# An antibody Fv against ribosomal protein bL20

The starting design is an antibody Fv that sits across helices and loops in the C-terminal part of its target, the large ribosomal subunit protein bL20 of Coxiella burnetii. All structures and binding outcomes here are computed predictions, not laboratory measurements.

Target: MPRVKRGVTARARHKKVLTKAKGYYGARSRVFRVAKQAVIKAAQYAYRDRKQRKRQFRALWIVRINAAAREHGLSYSRLINGLMKASVAIDRKNLAELAVYDKAAFGKLAEKAKQALGG

Starting design: VH: EVQLVESGAEVKKPGSSVKVSCKASGYIFNSYALHWVRQAPGQGLEWMGGILPIIDTAYYAQKFQGRVTITADESTSTAYMELSSLRSEDTAVYYCARTYSGSFGALDVWGQGTTVTVSS VL: QSALTQPASVSGSLGQSVTISCTGTSSDIGRYNGVSWYQQHPGKAPNLMIYENTRLSGVSNRFSGSKSGNTASLTISGLQAEDEADYYCSSRSGIREIVFGGGTKLTVL

Predicted complex (target, then binder):
Amino acid sequence: MPRVKRGVTARARHKKVLTKAKGYYGARSRVFRVAKQAVIKAAQYAYRDRKQRKRQFRALWIVRINAAAREHGLSYSRLINGLMKASVAIDRKNLAELAVYDKAAFGKLAEKAKQALGG
Amino acid sequence: EVQLVESGAEVKKPGSSVKVSCKASGYIFNSYALHWVRQAPGQGLEWMGGILPIIDTAYYAQKFQGRVTITADESTSTAYMELSSLRSEDTAVYYCARTYSGSFGALDVWGQGTTVTVSS
Amino acid sequence: QSALTQPASVSGSLGQSVTISCTGTSSDIGRYNGVSWYQQHPGKAPNLMIYENTRLSGVSNRFSGSKSGNTASLTISGLQAEDEADYYCSSRSGIREIVFGGGTKLTVL
Repeated sequence: MPRVKRGVTARARHKKVLTKAKGYYGARSRVFRVAKQAVIKAAQYAYRDRKQRKRQFRALWIVRINAAAREHGLSYSRLINGLMKASVAIDRKNLAELAVYDKAAFGKLAEKAKQALGG
Repeated sequence: EVQLVESGAEVKKPGSSVKVSCKASGYIFNSYALHWVRQAPGQGLEWMGGILPIIDTAYYAQKFQGRVTITADESTSTAYMELSSLRSEDTAVYYCARTYSGSFGALDVWGQGTTVTVSS
Repeated sequence: QSALTQPASVSGSLGQSVTISCTGTSSDIGRYNGVSWYQQHPGKAPNLMIYENTRLSGVSNRFSGSKSGNTASLTISGLQAEDEADYYCSSRSGIREIVFGGGTKLTVL
């Protein structure tokens, strides 16, 4: 993370910020304001990137589950509803991993979902 | 109240097998994965395998592949773990544990543990 | 078979804070969205405290989890005598495997 707590003087705080901004700027005093802003911007982008990756992982899970469900004659929504009616406690992350890495187990879950939906 | 109750302690000779049972109550047995974890005296936790009872599908740690069999009986809400070709290093406490909600690897409800002693 | 590295022991005084580390690889902690933390008192089964940096219901807010890269951390603040126990981290490894850290004995001084 970009924050490191440092000593009681302004020079110690300036050195700390410049150390964190290593590789961005050269000149010491006027570069401190620019280096500080660069560190803040980098932290903001890292936060956004983590949130975007989380959404992208969920979307990927749904795509994988949907593709596998269609091989068994179900849409994603019908698979999820069927598993819910069968009281199966498995999250989408683990369901997606079965869809890719254990197709036989996924197929058995799909059949249980069909049975719970009435066929 | 969700509970897992394991079978009693066992004393076994090397080369034999042991079968530990784990009876579940207080929840829908088929809805959750159930796992087996052992702990040798003074040692850490070691995952052996698990089962998805709804589809009767078991998974095993590579170390135990070929020696461990995990099964489930939905009608009695009971899981079983059988370990064959026992050695002295198999002396341990054997736990069954249920997954936390939809998690595959987080174990929120544990049995009391079954002590298995393997000695000549 | 411990793919997750924990210190063998840590200690702290009553009222202080301690941190227990759990270091893995990009194929376990780094790949999956967190670790689980278990507390185990002598003679008892492990008790799940934290999953993916979220405390389970009923777990004191003195316990917190965090992760950075391939290292997860359990921080226990305001140490109490009952916190003296063994602590294990766990993560998924590979497709359907669970791995545990070697365990950390916490001593409260």

Binder residues carry H: (heavy chain) or L: (light chain), and target residues have no prefix. Numbering is sequential along each chain rather than by an antibody scheme.

The heavy chain follows the target loop from S87 to D91, where H:S31 and H:G102 form backbone hydrogen bonds, and lays CDR-H2 against the helix bearing A105, K108 and L109. The light chain forms salt bridges with K93, E97 and D102. Each mutant is built on the running best, initially this design, and compared with it.

## CDR-H3, CDR-L3 and CDR-H1

Problem: Is H:F104L, in CDR-H3, predicted to make the Fv a weaker binder?

Solution: No, a stronger one, and it becomes the running best. The phenylalanine rests against N94, whereas the leucine also reaches I90 and L98. A smaller, branched side chain may settle more easily into this partly hydrophobic patch.

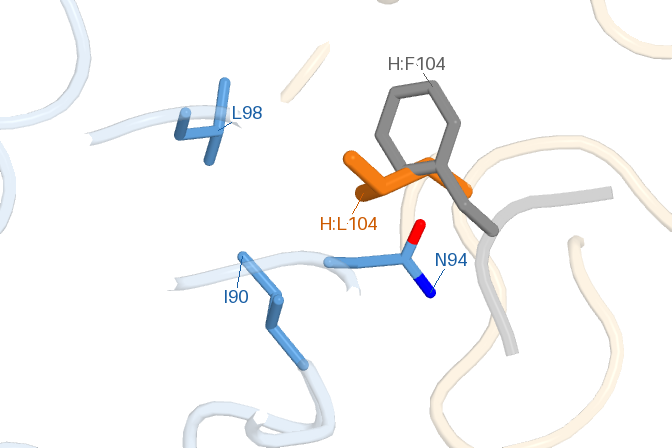
H:F104L beside I90, N94 and L98, with the old side chain in gray, the new one in orange and target residues in blue. These views use one predicted model apiece and draw its polar contacts as dashes; the discussion ignores those that don't recur across predictions.

Problem: Should L:I95V, in CDR-L3, be considered a gain-of-binding swap?

Solution: No, its predicted effect is neutral, and it is not kept. The isoleucine lies against Y101, and the valine, one carbon smaller, meets E97 and D102 as well. Elsewhere, H:I28 meets S87 and L:Y51 hydrogen-bonds to K93 and N94, yet these additions bring no clear benefit.

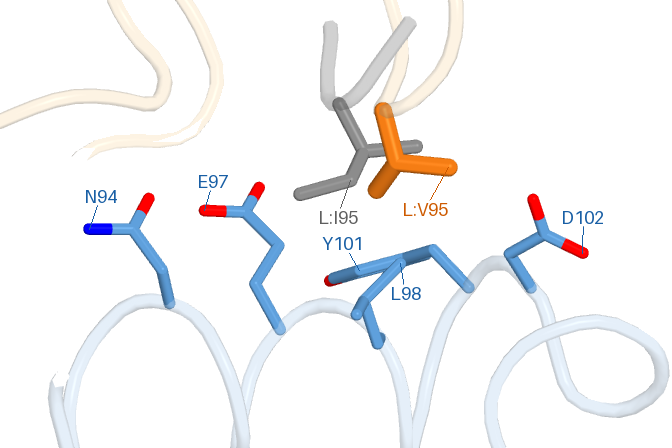
L:I95V with target residues N94, E97, L98, Y101 and D102.

Problem: Would the mutant combining H:S31L in CDR-H1 with H:G102I and H:S103K in CDR-H3 bind less well than the running best?

Solution: Yes, it is predicted to bind far less well, and it is dropped. Beforehand, H:S31 hydrogen-bonds to the backbone of S87 and A89, the H:G102 backbone bonds to D91 and N94, and H:S103 grazes D91 and N94. The mutant cannot be placed reliably, so its contacts are unknown. Larger side chains plausibly prevent the backbones from approaching, but no single swap can be blamed.

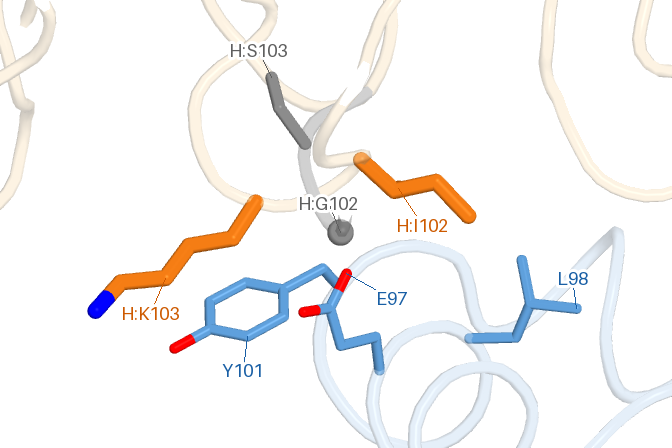
H:G102I and H:S103K with E97, L98 and Y101, the old binder overlaid on the new pose.

Problem: Tighter or looser binding after H:Y32V in CDR-H1 and H:G102N in CDR-H3?

Solution: Looser, by prediction, so the running best stands. H:Y32 leans on A89, which the valine hardly reaches. H:N102 still touches D91 but loses the glycine's backbone bonds, engaging A12 through K15 as the pose shifts. H:S31 loses its bond to S87, and H:L104 leaves I90 and L98. Both mutants that replace H:G102 fare badly, which suggests little room for a side chain there, though neither isolates that swap.

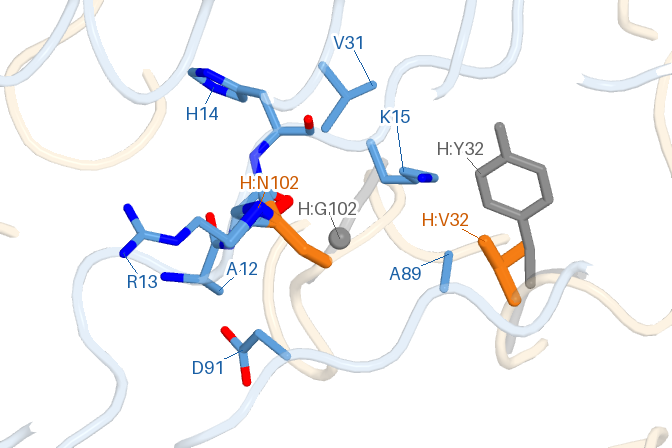
H:G102N and H:Y32V with A12 through K15, A89 and D91, the old binder overlaid on the new pose.

Problem: Does L:R92K, in CDR-L3, weaken binding?

Solution: No, it strengthens predicted binding and is carried forward. In the running best, the arginine only brushes N94 and E97, and the lysine, also positive, brushes just N94. Meanwhile H:L104 loses L98, and L:R31 loses its salt bridge to E97. These contacts do not explain the gain.

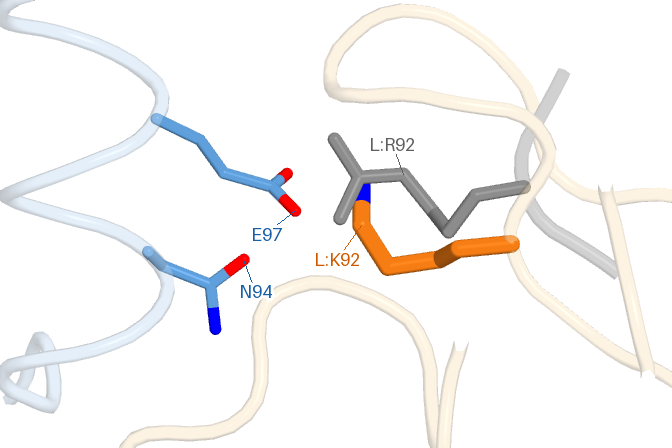
L:R92K with target residues N94 and E97.

Problem: Do H:S101G in CDR-H3 and L:I95V in CDR-L3 together make a gain-of-binding mutant?

Solution: Yes, with a slight predicted gain, and both swaps are kept. H:S101 and its glycine replacement each skim A89. L:V95 retains the isoleucine's contacts with L98 and Y101 and adds E97. The valine was neutral alone on an earlier design, so glycine's flexibility may contribute, but this pairing cannot assign the credit.

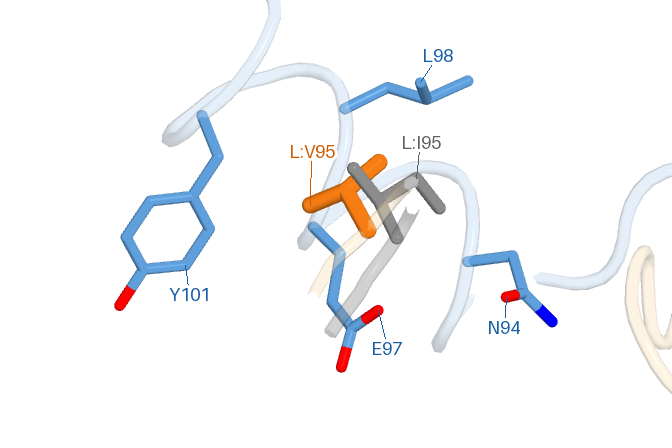
L:I95V with target residues N94, E97, L98 and Y101.

Problem: Would the CDR-H1 mutant with H:I28H and H:Y32F bind less well than the running best?

Solution: No, it is expected to bind about as well, and neither swap is kept. The histidine sits against S87, which the isoleucine scarcely touches. The phenylalanine covers A89 as the tyrosine does, suggesting that the hydroxyl is dispensable.

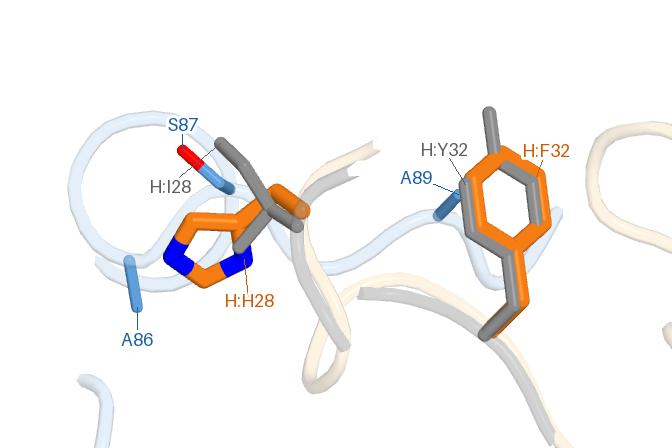
H:I28H and H:Y32F with target residues A86, S87 and A89.

## The light chain loops and neighboring CDR-H3

Problem: Tighter or looser binding after L:G34D in CDR-L1, L:L56M in CDR-L2 and L:R96M in CDR-L3?

Solution: Tighter, as computed, and all three enter the running best. L:G34 has no lasting contact, while the aspartate forms a salt bridge with K93, and the L:Y32 backbone also bonds to that lysine. L:M96 gives up the arginine's salt bridge to D102 without replacing it. Neither L:L56 nor L:M56 steadily touches the target. The new charge pair is a tempting explanation, but this mutant cannot separate the three swaps.

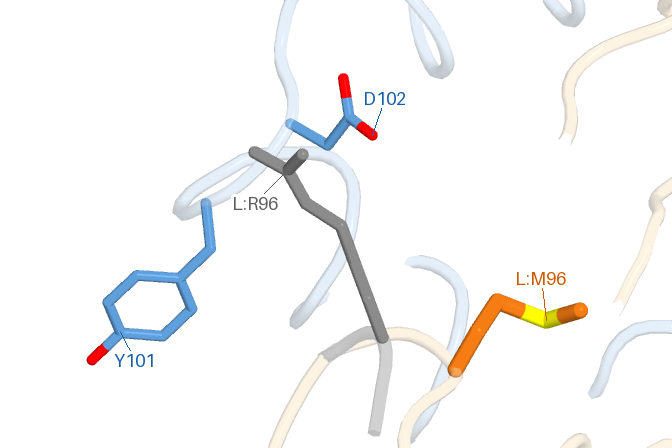
L:R96M with target residues Y101 and D102.

Problem: Does H:G101S, which returns serine to CDR-H3, make the Fv a weaker binder?

Solution: No, predicted binding is essentially unchanged, and the glycine stays. Either residue only grazes A89. Elsewhere, L:N33 replaces L:Y32 in bonding to K93, and H:T57 loses its bond to K108. Glycine seems to offer no particular advantage in this background.

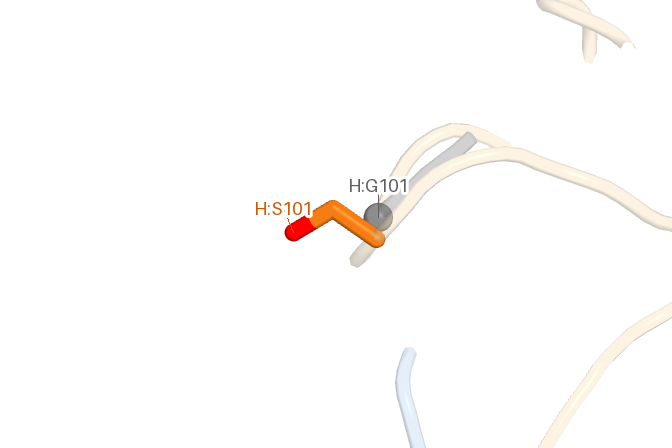
H:G101S, with no target residue near enough to be drawn.

Problem: Should H:L104H, in CDR-H3, count as a gain-of-binding swap?

Solution: No, it is modelled as neutral, so the leucine remains. Histidine lies against I90 and N94 just as leucine does. Since the original phenylalanine misses I90, reaching it may matter more than being strictly hydrophobic.

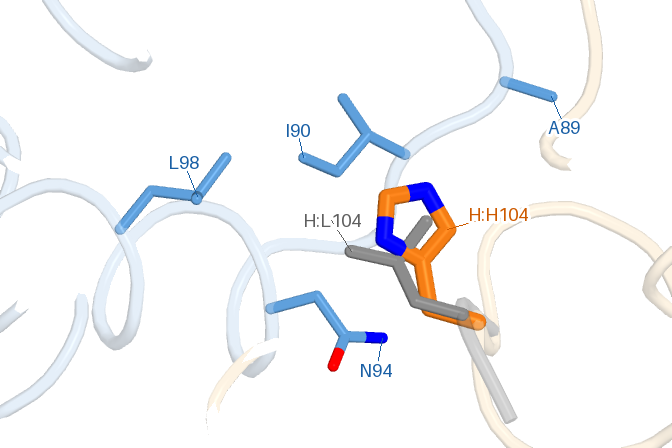
H:L104H with target residues A89, I90, N94 and L98.

Problem: Would the CDR-L1 mutant L:D34Y bind less well than the running best?

Solution: No, about as well in the prediction, and the aspartate stays. The tyrosine trades the salt bridge for packing against K93, and the L:Y32 backbone bond disappears. The ring may compensate by lying along the lysine's long side chain, or the position may simply contribute little.

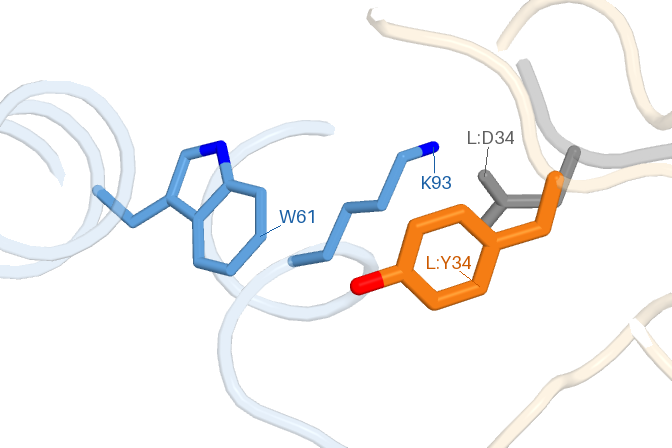
L:D34Y with target residues W61 and K93.

Problem: Tighter or looser binding after L:D34G, which restores glycine in CDR-L1?

Solution: Neither, really: predicted binding holds, and the running best is unchanged. The salt bridge and the L:Y32 bond to K93 both vanish, and glycine supplies no steady contact in return. The aspartate therefore appears unnecessary for the earlier triple swap's gain. That points toward L:L56M, L:R96M or both, for reasons the contacts do not reveal.

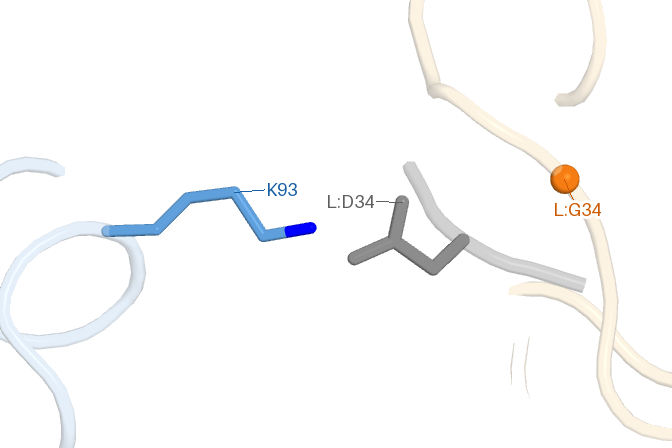
L:D34G with target residue K93.

## Polar contacts of CDR-H1 and CDR-L3

Problem: Does H:S31N, in CDR-H1, weaken binding?

Solution: No, computed binding is about the same, and the serine is retained. Asparagine preserves the hydrogen bonds to the backbone of S87 and A89 and adds packing against S87. Either small polar residue seems to suit this exposed stretch of backbone.

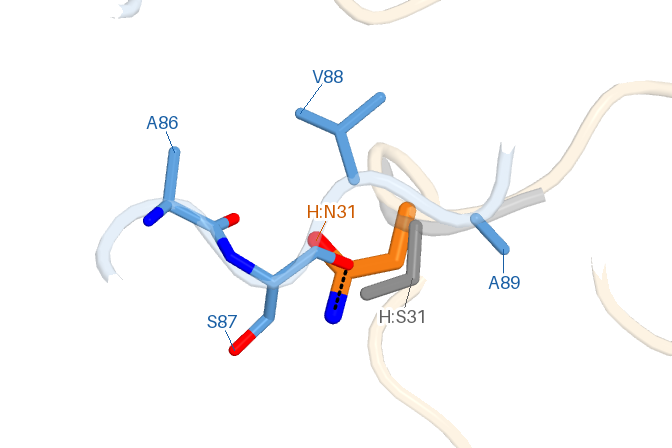
H:S31N with target residues A86, S87, V88 and A89.

Problem: Is L:K92Q, in CDR-L3, a gain-of-binding swap?

Solution: No, the prediction is neutral, and the lysine stays. In the current running best, L:K92 hydrogen-bonds to N94 and forms a salt bridge with E97. Uncharged glutamine keeps only the N94 bond. Positive charge thus looks optional, and lysine's earlier advantage may come from shedding arginine's bulky tip.

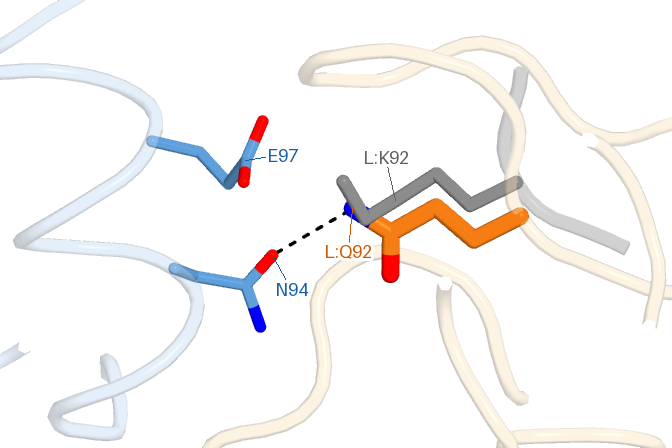
L:K92Q with target residues N94 and E97.

## CDR-H2 and the surface from D102 to K112

Problem: Would the H:I55V mutant bind less well than the running best?

Solution: No, it is predicted to bind about as well, and it is not adopted. The isoleucine spans A105, K108 and L109, while the shorter valine lets go of A105. H:T57 also loses its bond to K108. New packing, including H:L52 on L98 and H:I54 on V88, may offset these losses.

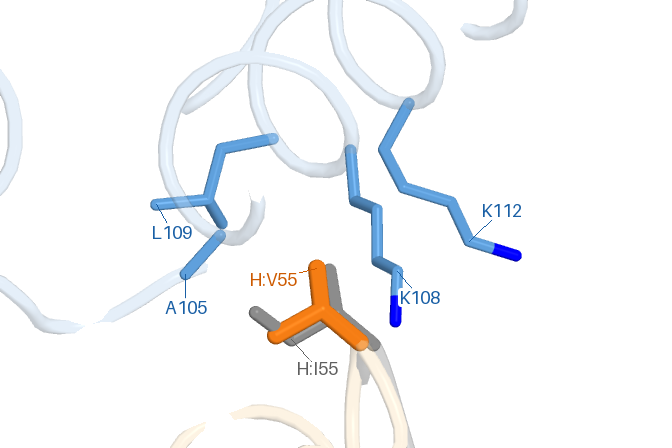
H:I55V with target residues A105, K108, L109 and K112.

Problem: Tighter or looser binding after H:Y59N?

Solution: Neither, as modelled, so the tyrosine remains. It rests on D102 and hydrogen-bonds to it, whereas the shorter asparagine makes no lasting contact. H:L52 also takes over from H:L104 against I90. Together with the mutant containing L:R96M, this suggests that holding D102 matters little.

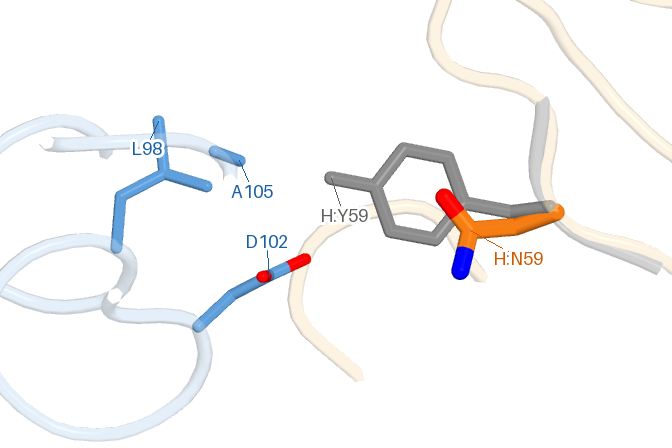
H:Y59N with target residues L98, D102 and A105.

## The whole interface

The best design overall carries H:S101G, H:F104L, L:G34D, L:L56M, L:R92K, L:I95V and L:R96M. It is predicted to bind far better than the starting design, and its interface is modelled with confidence.

Final design: VH: EVQLVESGAEVKKPGSSVKVSCKASGYIFNSYALHWVRQAPGQGLEWMGGILPIIDTAYYAQKFQGRVTITADESTSTAYMELSSLRSEDTAVYYCARTYGGSLGALDVWGQGTTVTVSS VL: QSALTQPASVSGSLGQSVTISCTGTSSDIGRYNDVSWYQQHPGKAPNLMIYENTRMSGVSNRFSGSKSGNTASLTISGLQAEDEADYYCSSKSGVMEIVFGGGTKLTVL

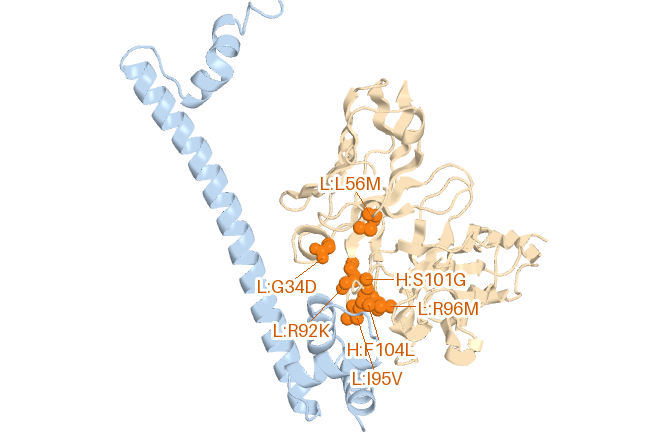
The final complex, with the target in pale blue, the binder in pale orange and side chains that differ from the start as orange spheres.

The predictions favor a binder that lies close along the S87 to D91 loop, with a small polar residue at H:31, an aromatic ring at H:32 and glycine at H:102. They prefer leucine or histidine to phenylalanine at H:104, against I90 and N94, and lysine or glutamine to arginine at L:92, beside N94. Branched hydrophobic residues suit H:55, against K108 and L109, and L:95, near L98 and Y101. H:I54 and H:T57 also contact the target, though no alternatives are tried.

Individual salt bridges appear less important: those from L:34 to K93, L:92 to E97 and L:96 to D102 are each absent from a mutant that is predicted to bind as well or better. The methionines at L:56 and L:96 belong to a favored combination whose separate effects remain unresolved. What the predictions argue against, on the evidence of combined swaps only, is enlarging H:G102 while also crowding H:31 and H:103 or removing the ring at H:32.